# An antibody against ribosome-binding factor A

The binder, an antibody Fv, covers a charged helix and neighbouring lysine-rich loops on ribosome-binding factor A from Calditerrivibrio nitroreducens. All structures and outcomes here are computed predictions, untested by experiment.

Target: MKKETFRDRRVGELLKEEISRIVQYEVKNPNIHGLIITDVVVTKDLSLARVYIRSFDGTDMEVLRQELDLAKNFIYSKLKKSIKIKKVPSLSFFVDNTLDYASKIEELLKQVKQQD

Starting design: VH: EVKLHQSGAELVNPGASVKISCKAPGYPSTSSVYEWVKQRPGHGLEWIGEIIASSGETNYNEKFKDKATFTADTSSNTAYMQLSSLTSDDSAVYYCAKGLLGYWGQGTTVTVSS VL: DIELTQSPSSMYASLGERVTITCKASQDIDDYLNWFQQKPGKSPKTLIYHADNLDDGVPSRFSGSGSGQDYSLIISSLEFEDMGIYYCLQDDDDPMTFGGGTKLELK

In silico complex, binder last:
């Protein structure tokens, strides 16, 4: 009996892509820059989406999170118009602190990769 | 016009394998779900399954779990489907799609010779 | 697996005619139903998502309706360019499944 679907994962990936586009091209806030969305985790009932972010240009990540939270309703309204899913989850923005360690590991792995 | 580009037609012997590529346009993406669909005359459309390119996680239609294998290369925005142990029943047009089947590749015709 | 039964499997219709294609699901799919059009030699194209929402660029003569297990695609006034094969698809439960298709031909 199959009671679980891939839907929350599909929706999470669709949201990640579309929110990234909206933030990059449609949000006109000079305080929001140098941002990457690292993950979007959607609840099984599709009611909530946890959007995880980090900075790639040194901007304070908590400042980015706060600016995104202020723009949340604008982002949500753009999502409702452009994303083609039945139910658009409510958004919550979070700083992705675990990537600080992953970034250091990624740099070390780059050094190894460049050693043919 | 956003269009996925698939590798060319294949004519292969029974028992062989083929690998179909599906390249997304333009810019690298770290979040993308690729869907795969089979079309045979008289059998309509069948969903084969999907891969999340960023994680490599896959979800196969049970009917195809022993036939198809999905991989992806996020650095080149390309997803792959390998079909193994080919028989005449595998002769079909195969499509890749993204955006929850919102946009599609041009299709790849696989013909398994008799 | 959720089965989708399309009716009719094929039909002939005249230009300007109202066309209705139905799709019945084997269980309640909660409006997780989509409609696609495929013209000869082309890839499928989305017409309707979430039972009754027109996709971008789809002519307003197309509409979708229904709920639960019973869904319909309606072409209010058939045009020559509407010839082709129509498929419904459910994405309520895995695996995603298509209806058998409806071939629409000019009378």
């Amino acid at each position: 009996m199959k009671k679980e679907t891939f839907r929350d994962r599909r929706v999470g990936e669709l949201l990640k892509e579309e929110i990234s586009r909206i933030v990059q091209y449609e949000v006109k806030n000079p305080n929001i820059h140098g941002l990457i969305i690292t993950d979007v985790v959607v609840t099984k009932d599709l009611s909530l989406a946890r959007v995880y972010i980090r900075s790639f240009d040194g901007t304070d990540m908590e400042v980015l999170r706060q600016e995104l939270d202020l723009a949340k309703n604008f982002i949500y309204s753009k999502l409702k118009k452009s994303i083609k899913i039945k139910k658009v989850p409510s958004l919550s923005f979070f700083v992705d602190n675990t990537l600080d360690y992953a970034s250091k590991i990624e740099e070390l792995l780059k050094q190894v990769k460049q050693q043919d | 016009e956003v269009k996925l580009h698939q590798s060319g037609a294949e004519l292969v012997n029974p028992g062989a394998s083929v690998k179909i590529s599906c390249k997304a346009p333009g810019y690298p993406s770290t979040s993308s779900v690729y869907e795969w669909v089979k079309q045979r005359p008289g059998h309509g459309l069948e969903w084969i399954g999907e891969i999340i390119a960023s994680s490599g996680e896959t979800n196969y239609n049970e009917k195809f779990k022993d036939k198809a294998t999905f991989t992806a290369d996020t650095s080149s925005n390309t997803a792959y489907m390998q079909l193994s142990s080919l028989t005449s029943d595998d002769s079909a047009v195969y499509y890749c799609a993204k955006g929850l089947l919102g946009y599609w590749g041009q299709g790849t015709t696989v013909t398994v010779s008799s | 697996d959720i089965e989708l039964t399309q009716s009719p499997s094929s039909m002939y219709a005249s230009l300007g005619e109202r066309v209705t294609i139905t799709c019945k699901a084997s269980q309640d799919i909660d409006d997780y139903l989509n409609w696609f059009q495929q013209k000869p030699g082309k890839s499928p194209k989305t017409l309707i998502y979430h039972a009754d929402n027109l996709d971008d660029g789809v002519p307003s003569r197309f509409s979708g309706s229904g709920s639960g297990q019973d869904y319909s695609l309606i072409i209010s006034s058939l045009e020559f360019e509407d010839m082709g094969i129509y498929y419904c698809l459910q994405d309520d439960d895995d695996p995603m499944t298509f209806g058998g298709g409806t071939k629409l031909e000019l009378k």

Binder residues are marked HC (heavy chain) or LC (light chain); unmarked residues are the target's. Numbering is sequential along each chain. Each mutant is built on and compared with the current lead, initially the starting design.

## Around the target's basic residues

Problem: What is the expected binding outcome of LC D56A with LC D94N?

Solution: Probably greatly diminished binding. LC D56 forms a salt bridge with K84, while LC D94 pairs with R10, rests against T5 and hydrogen-bonds to the F6 backbone. The mutant cannot be placed reliably on the target. Losing complementary charge is a plausible cause, though neither substitution is tested alone.

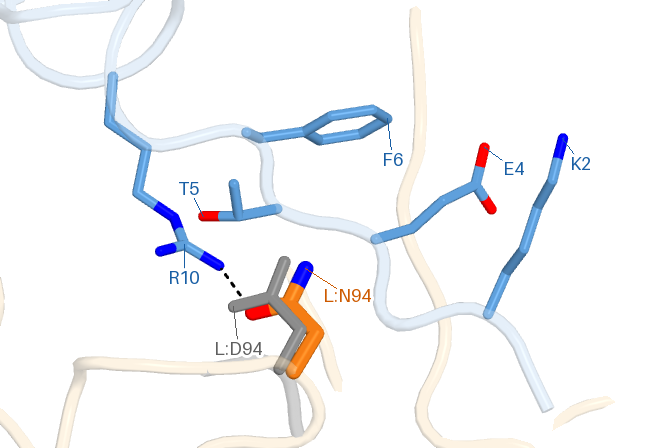
LC D94N near T5, F6 and R10, with the old side chain gray, the new one orange and target residues blue. These views use one predicted model apiece and draw its polar contacts as dashes; the discussion ignores those that don't recur across predictions.

Problem: Predict the consequence of HC S54H with HC N59Q for target engagement.

Solution: Probably weaker engagement. In CDR-H2, histidine loses serine's faint contact with E13, while glutamine lies against F6 as asparagine does. HC K98 gains a salt bridge to E17, but LC D56 loses its own to K84. These mixed changes do not clearly explain the decline.

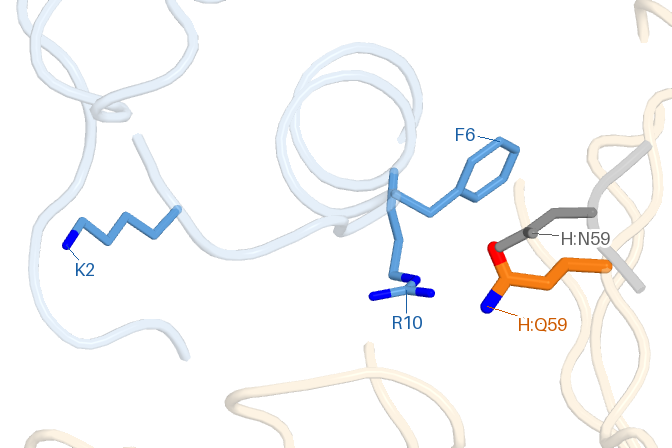
HC N59Q beside K2, F6 and R10.

Problem: Characterise the binding outcome of HC V33Y, HC L100E and LC D55E together.

Solution: Impaired binding is predicted. The binder shifts, and HC Y33 lies against R10 and L14, whereas valine meets E13. HC E100 trades leucine's contact with R10 and L14 for a salt bridge to R7, and LC E55 loses the bridge to K84. The new charge pair apparently cannot offset the rearrangement.

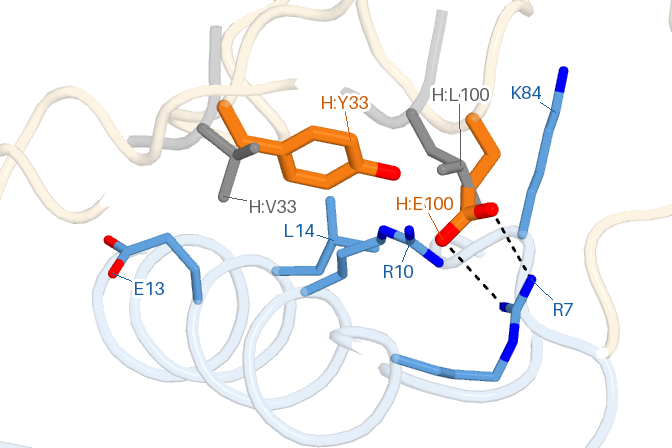
HC L100E and HC V33Y among R7, R10, E13, L14 and K84.

Problem: Pick the right word for binding with HC G102I, LC D93E and LC M96F: stronger or weaker?

Solution: Stronger, as modelled, and this becomes the current lead. In CDR-H3, isoleucine reaches K84, where glycine has no lasting contact. In CDR-L3, phenylalanine replaces methionine against R10, and LC E93 only grazes R7. LC H50 also gains a hydrogen bond to the K86 backbone. Nonpolar cover may suit the long lysine and arginine side chains.

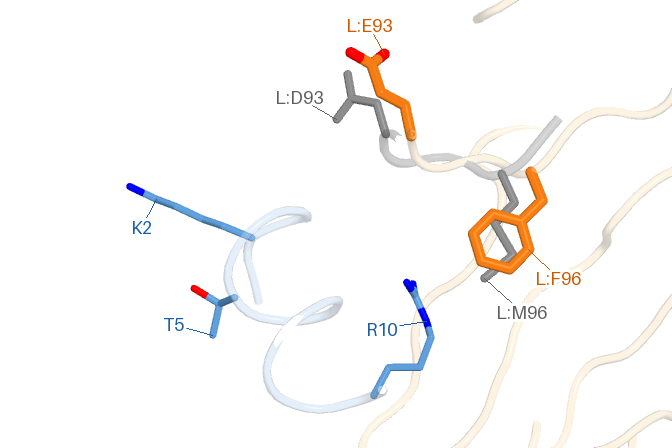
LC D93E and LC M96F near K2, T5 and R10.

Problem: What is the expected binding outcome of the reversion LC E93D?

Solution: Probably unchanged binding, so the current lead keeps glutamate. Either acid skims R7, and aspartate also brushes T5. The preceding gain therefore probably comes from HC G102I, LC M96F or both.

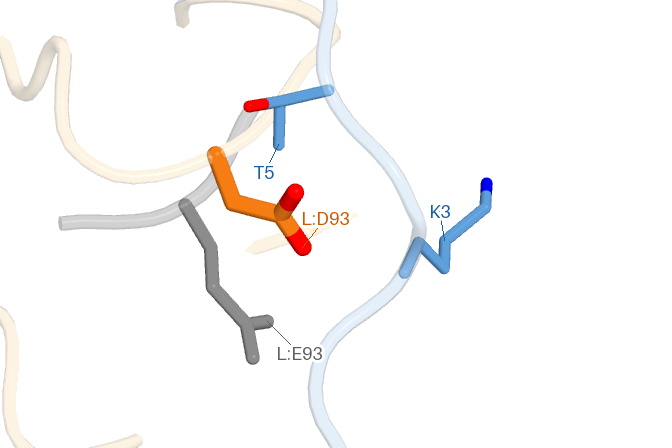
LC E93D beside K3 and T5.

Problem: Predict the consequence of HC E57R with LC E93D for target engagement.

Solution: Probably weaker engagement. Arginine replaces a salt bridge to R9 with a nearby like charge. LC D93 now meets K3, but HC E50 and HC I52 leave F6, and LC H50 leaves I85. Because LC E93D alone changes little, arginine is the likelier cause in this setting.

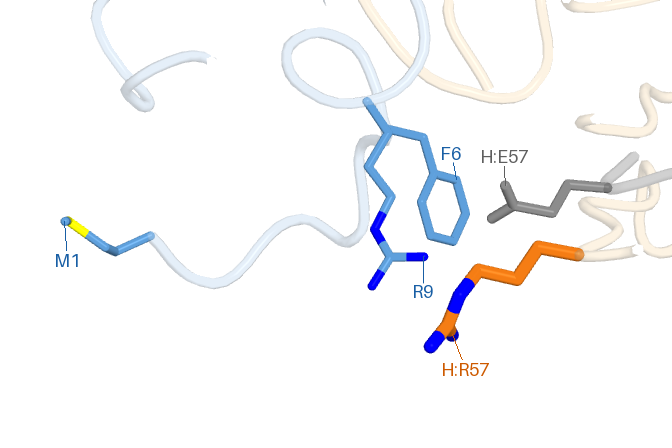
HC E57R beside M1, F6 and R9.

## The helix face and its rim

Problem: Characterise the binding outcome of HC L100W with LC D56Q.

Solution: Severely impaired binding is predicted, with no dependable bound arrangement. In the current lead, HC L100 nestles against R10 and L14, and LC D56 pairs with K84. Tryptophan may be too bulky, and glutamine cannot form a salt bridge, but their effects cannot be separated.

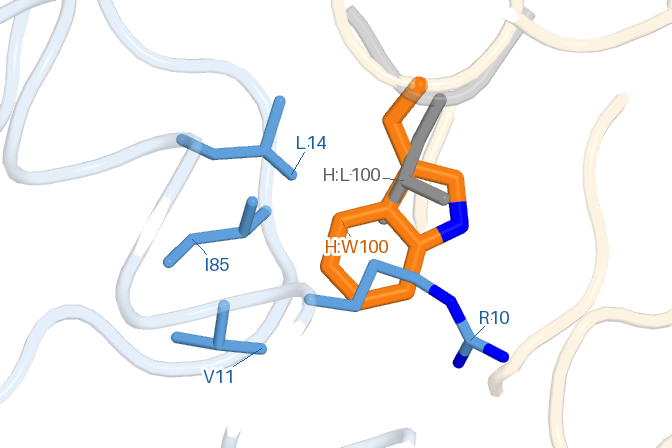
HC L100W laid onto the earlier design's pose, near R10, V11, L14 and I85.

Problem: Is binding with HC Y27L and LC D30P stronger or weaker?

Solution: Neither; it is predicted to be about equal, and the current lead stays. Leucine, like tyrosine, only brushes Y25. Proline loses aspartate's salt bridge to K86 but keeps the backbone hydrogen bond, while HC S31 gains contact with E17. That bridge seems dispensable or compensated.

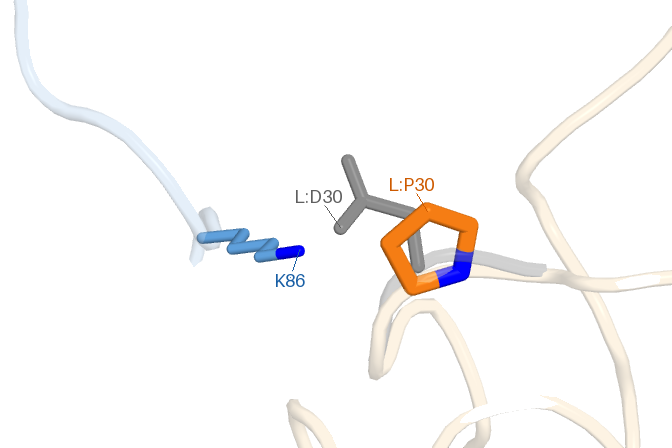
LC D30P beside K86.

Problem: What is the expected binding outcome of HC P28Y, HC I52Y, LC Y32H and LC Y49L together?

Solution: Probably greatly diminished binding. HC Y28 settles against R21, and LC L49 retains contact with K84. However, HC Y52 loses F6, and LC H32 loses K86 while gaining a hydrogen bond to R7. HC E50 also leaves F6, and hydrogen bonds from HC S54 to E13 and LC D30 to K86 disappear. These scattered losses may add up.

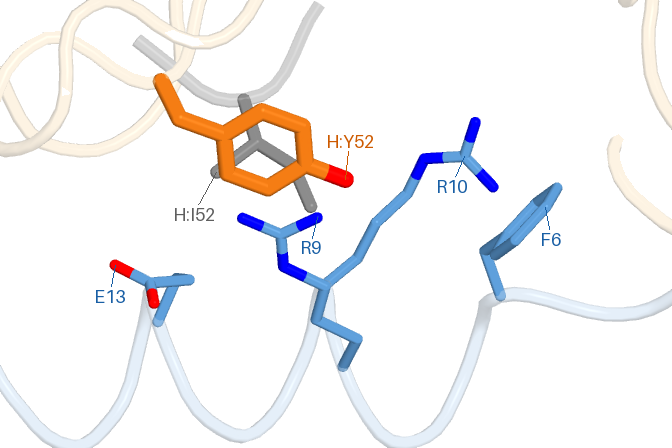
HC I52Y among F6, R9, R10 and E13.

## CDR-H2 and CDR-L1

Problem: Predict the consequence of HC E50D for target engagement.

Solution: Probably stronger engagement, and the substitution is carried forward. The shorter acid keeps the R10 salt bridge but gives up F6. Elsewhere, HC Y27 meets Y25, LC Y49 meets I85, and HC S54 gains a backbone hydrogen bond to E13. Shortening the side chain may let the binder seat better.

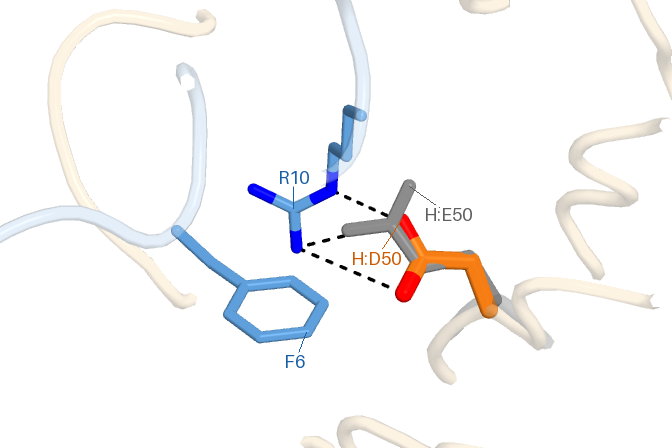
HC E50D beside F6 and R10.

Problem: Characterise the binding outcome of HC S54L.

Solution: Impaired binding is expected. Serine hydrogen-bonds to E13 through both backbone and side chain, whereas leucine merely grazes K16. LC Y49 also loses I85. A small hydroxyl-bearing residue seems to suit this spot, consistent with the earlier histidine mutant.

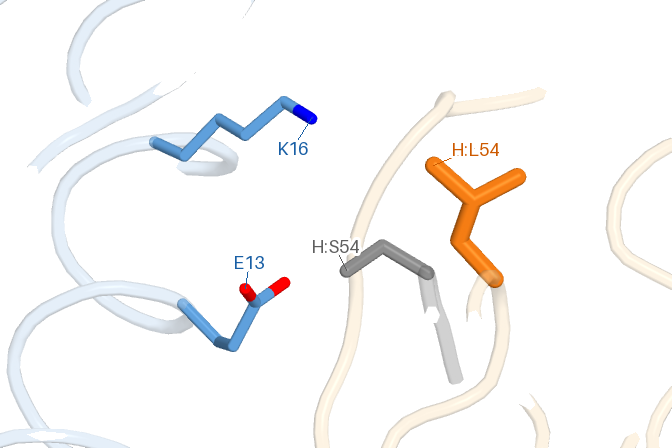
HC S54L beside E13 and K16.

Problem: Pick the right word for binding with HC E57R and LC D31Y: stronger or weaker?

Solution: Stronger, by prediction, and both join the current lead. Tyrosine lies against K86, where aspartate has no stable contact, and LC D52 gains a salt bridge to that lysine. Arginine again sacrifices the R9 bridge for a like charge, but now rests on F6. Given its earlier result, the K86 gains may outweigh a cost, or arginine may fit this background better.

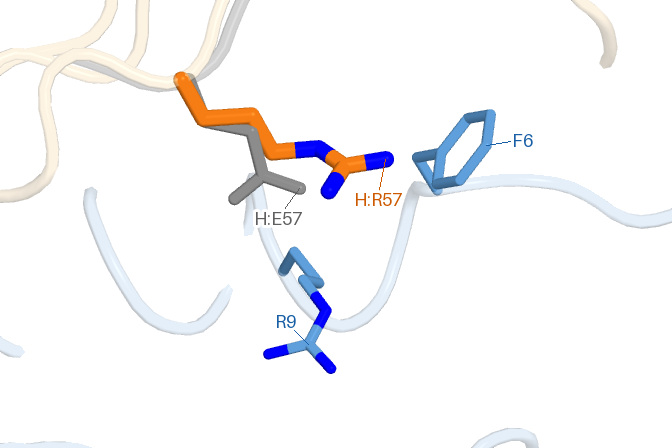
HC E57R beside F6 and R9.

## The CDR3 loops and the helix edge

Problem: What is the expected binding outcome of LC D91P?

Solution: Probably greatly diminished binding. Aspartate only brushes R7 in the current lead, and proline makes no lasting contact. Although LC Y32 gains K86, HC S31 leaves E17, and HC S32 and HC S54 lose their backbone hydrogen bonds to E13. Proline may distort CDR-L3 and disturb how both chains sit.

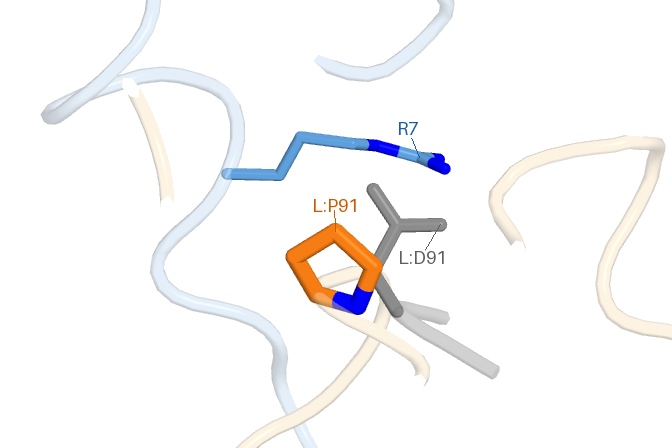
LC D91P beside R7.

Problem: Predict the consequence of HC G99R for target engagement.

Solution: Probably much weaker engagement. Glycine scarcely reaches L14, while arginine forms a salt bridge with E18. Yet HC S31 again leaves E17, and the same backbone bonds to E13 vanish. The large side chain may push the neighbouring loops off the helix.

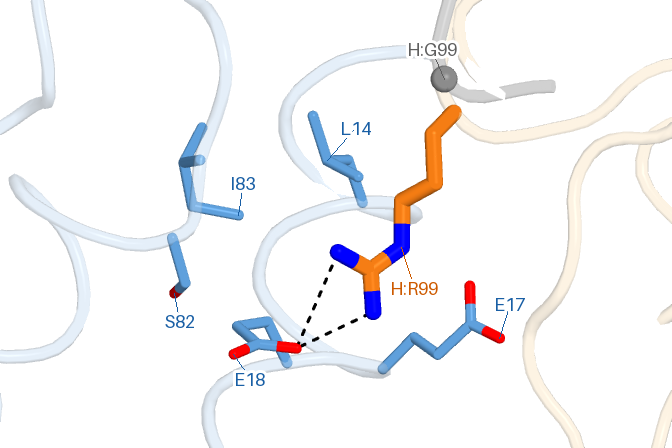
HC G99R among L14, E17, E18, S82 and I83.

Problem: Characterise the binding outcome of HC P28E, HC S31A, HC A53L and HC Y103I together.

Solution: Improved binding is predicted, and this becomes the current lead. HC A31 keeps serine's contacts with E13, K16 and E17, and HC L53 keeps alanine's backbone hydrogen bond to E13. Neither HC E28 nor HC I103 holds a target contact, so the contacts leave the gain unexplained.

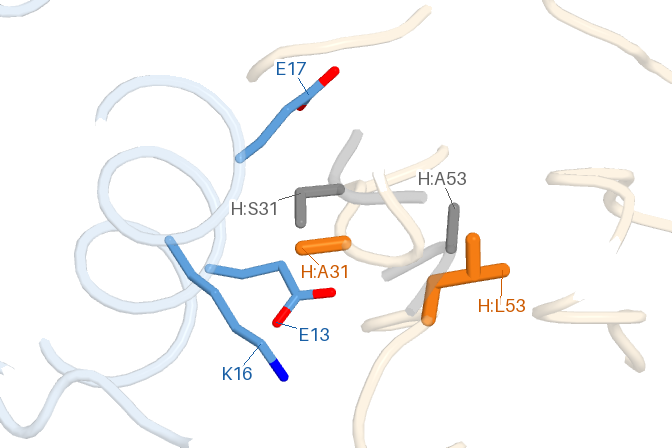
HC S31A and HC A53L near E13, K16 and E17.

## The whole interface

This last mutant is the best overall, with a confidently modelled interface and far better predicted binding than the start. Its HC carries P28E, S31A, E50D, A53L, E57R, G102I and Y103I, and its LC carries D31Y, D93E and M96F.

Final design: VH: EVKLHQSGAELVNPGASVKISCKAPGYESTASVYEWVKQRPGHGLEWIGDIILSSGRTNYNEKFKDKATFTADTSSNTAYMQLSSLTSDDSAVYYCAKGLLIIWGQGTTVTVSS VL: DIELTQSPSSMYASLGERVTITCKASQDIDYYLNWFQQKPGKSPKTLIYHADNLDDGVPSRFSGSGSGQDYSLIISSLEFEDMGIYYCLQDDEDPFTFGGGTKLELK

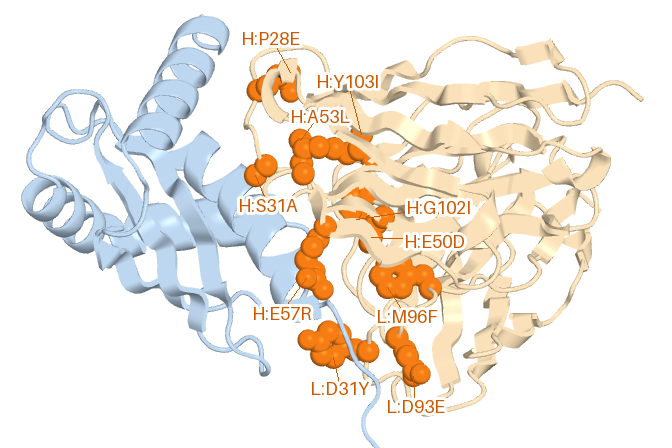
The final complex, with the target pale blue, the binder pale orange and side chains that differ from the start as orange spheres.

The predictions favor acids facing most of the covered basic residues: aspartates at HC 50 and LC 94 for R10, LC 92 for R7, LC 55 and LC 56 for K84, and LC 52 for K86. Alongside these, they favor nonpolar or aromatic cover, with HC I52 on F6, HC L100 on R10 and L14, and possibly LC F96 on R10, HC I102 on K84 and LC Y31 on K86.

Along the helix, they favor serine at HC 54, glycine at HC 99, and backbone hydrogen bonds from CDR-H1 and CDR-H2 to E13. They disfavor proline at LC 91 and bulk at HC 54 or HC 99. Combined mutants also caution against neutralising LC D56 or LC D94, enlarging HC I52, and making HC L100 bulkier or charged. A new salt bridge appears to be a poor trade when it unseats the existing fit.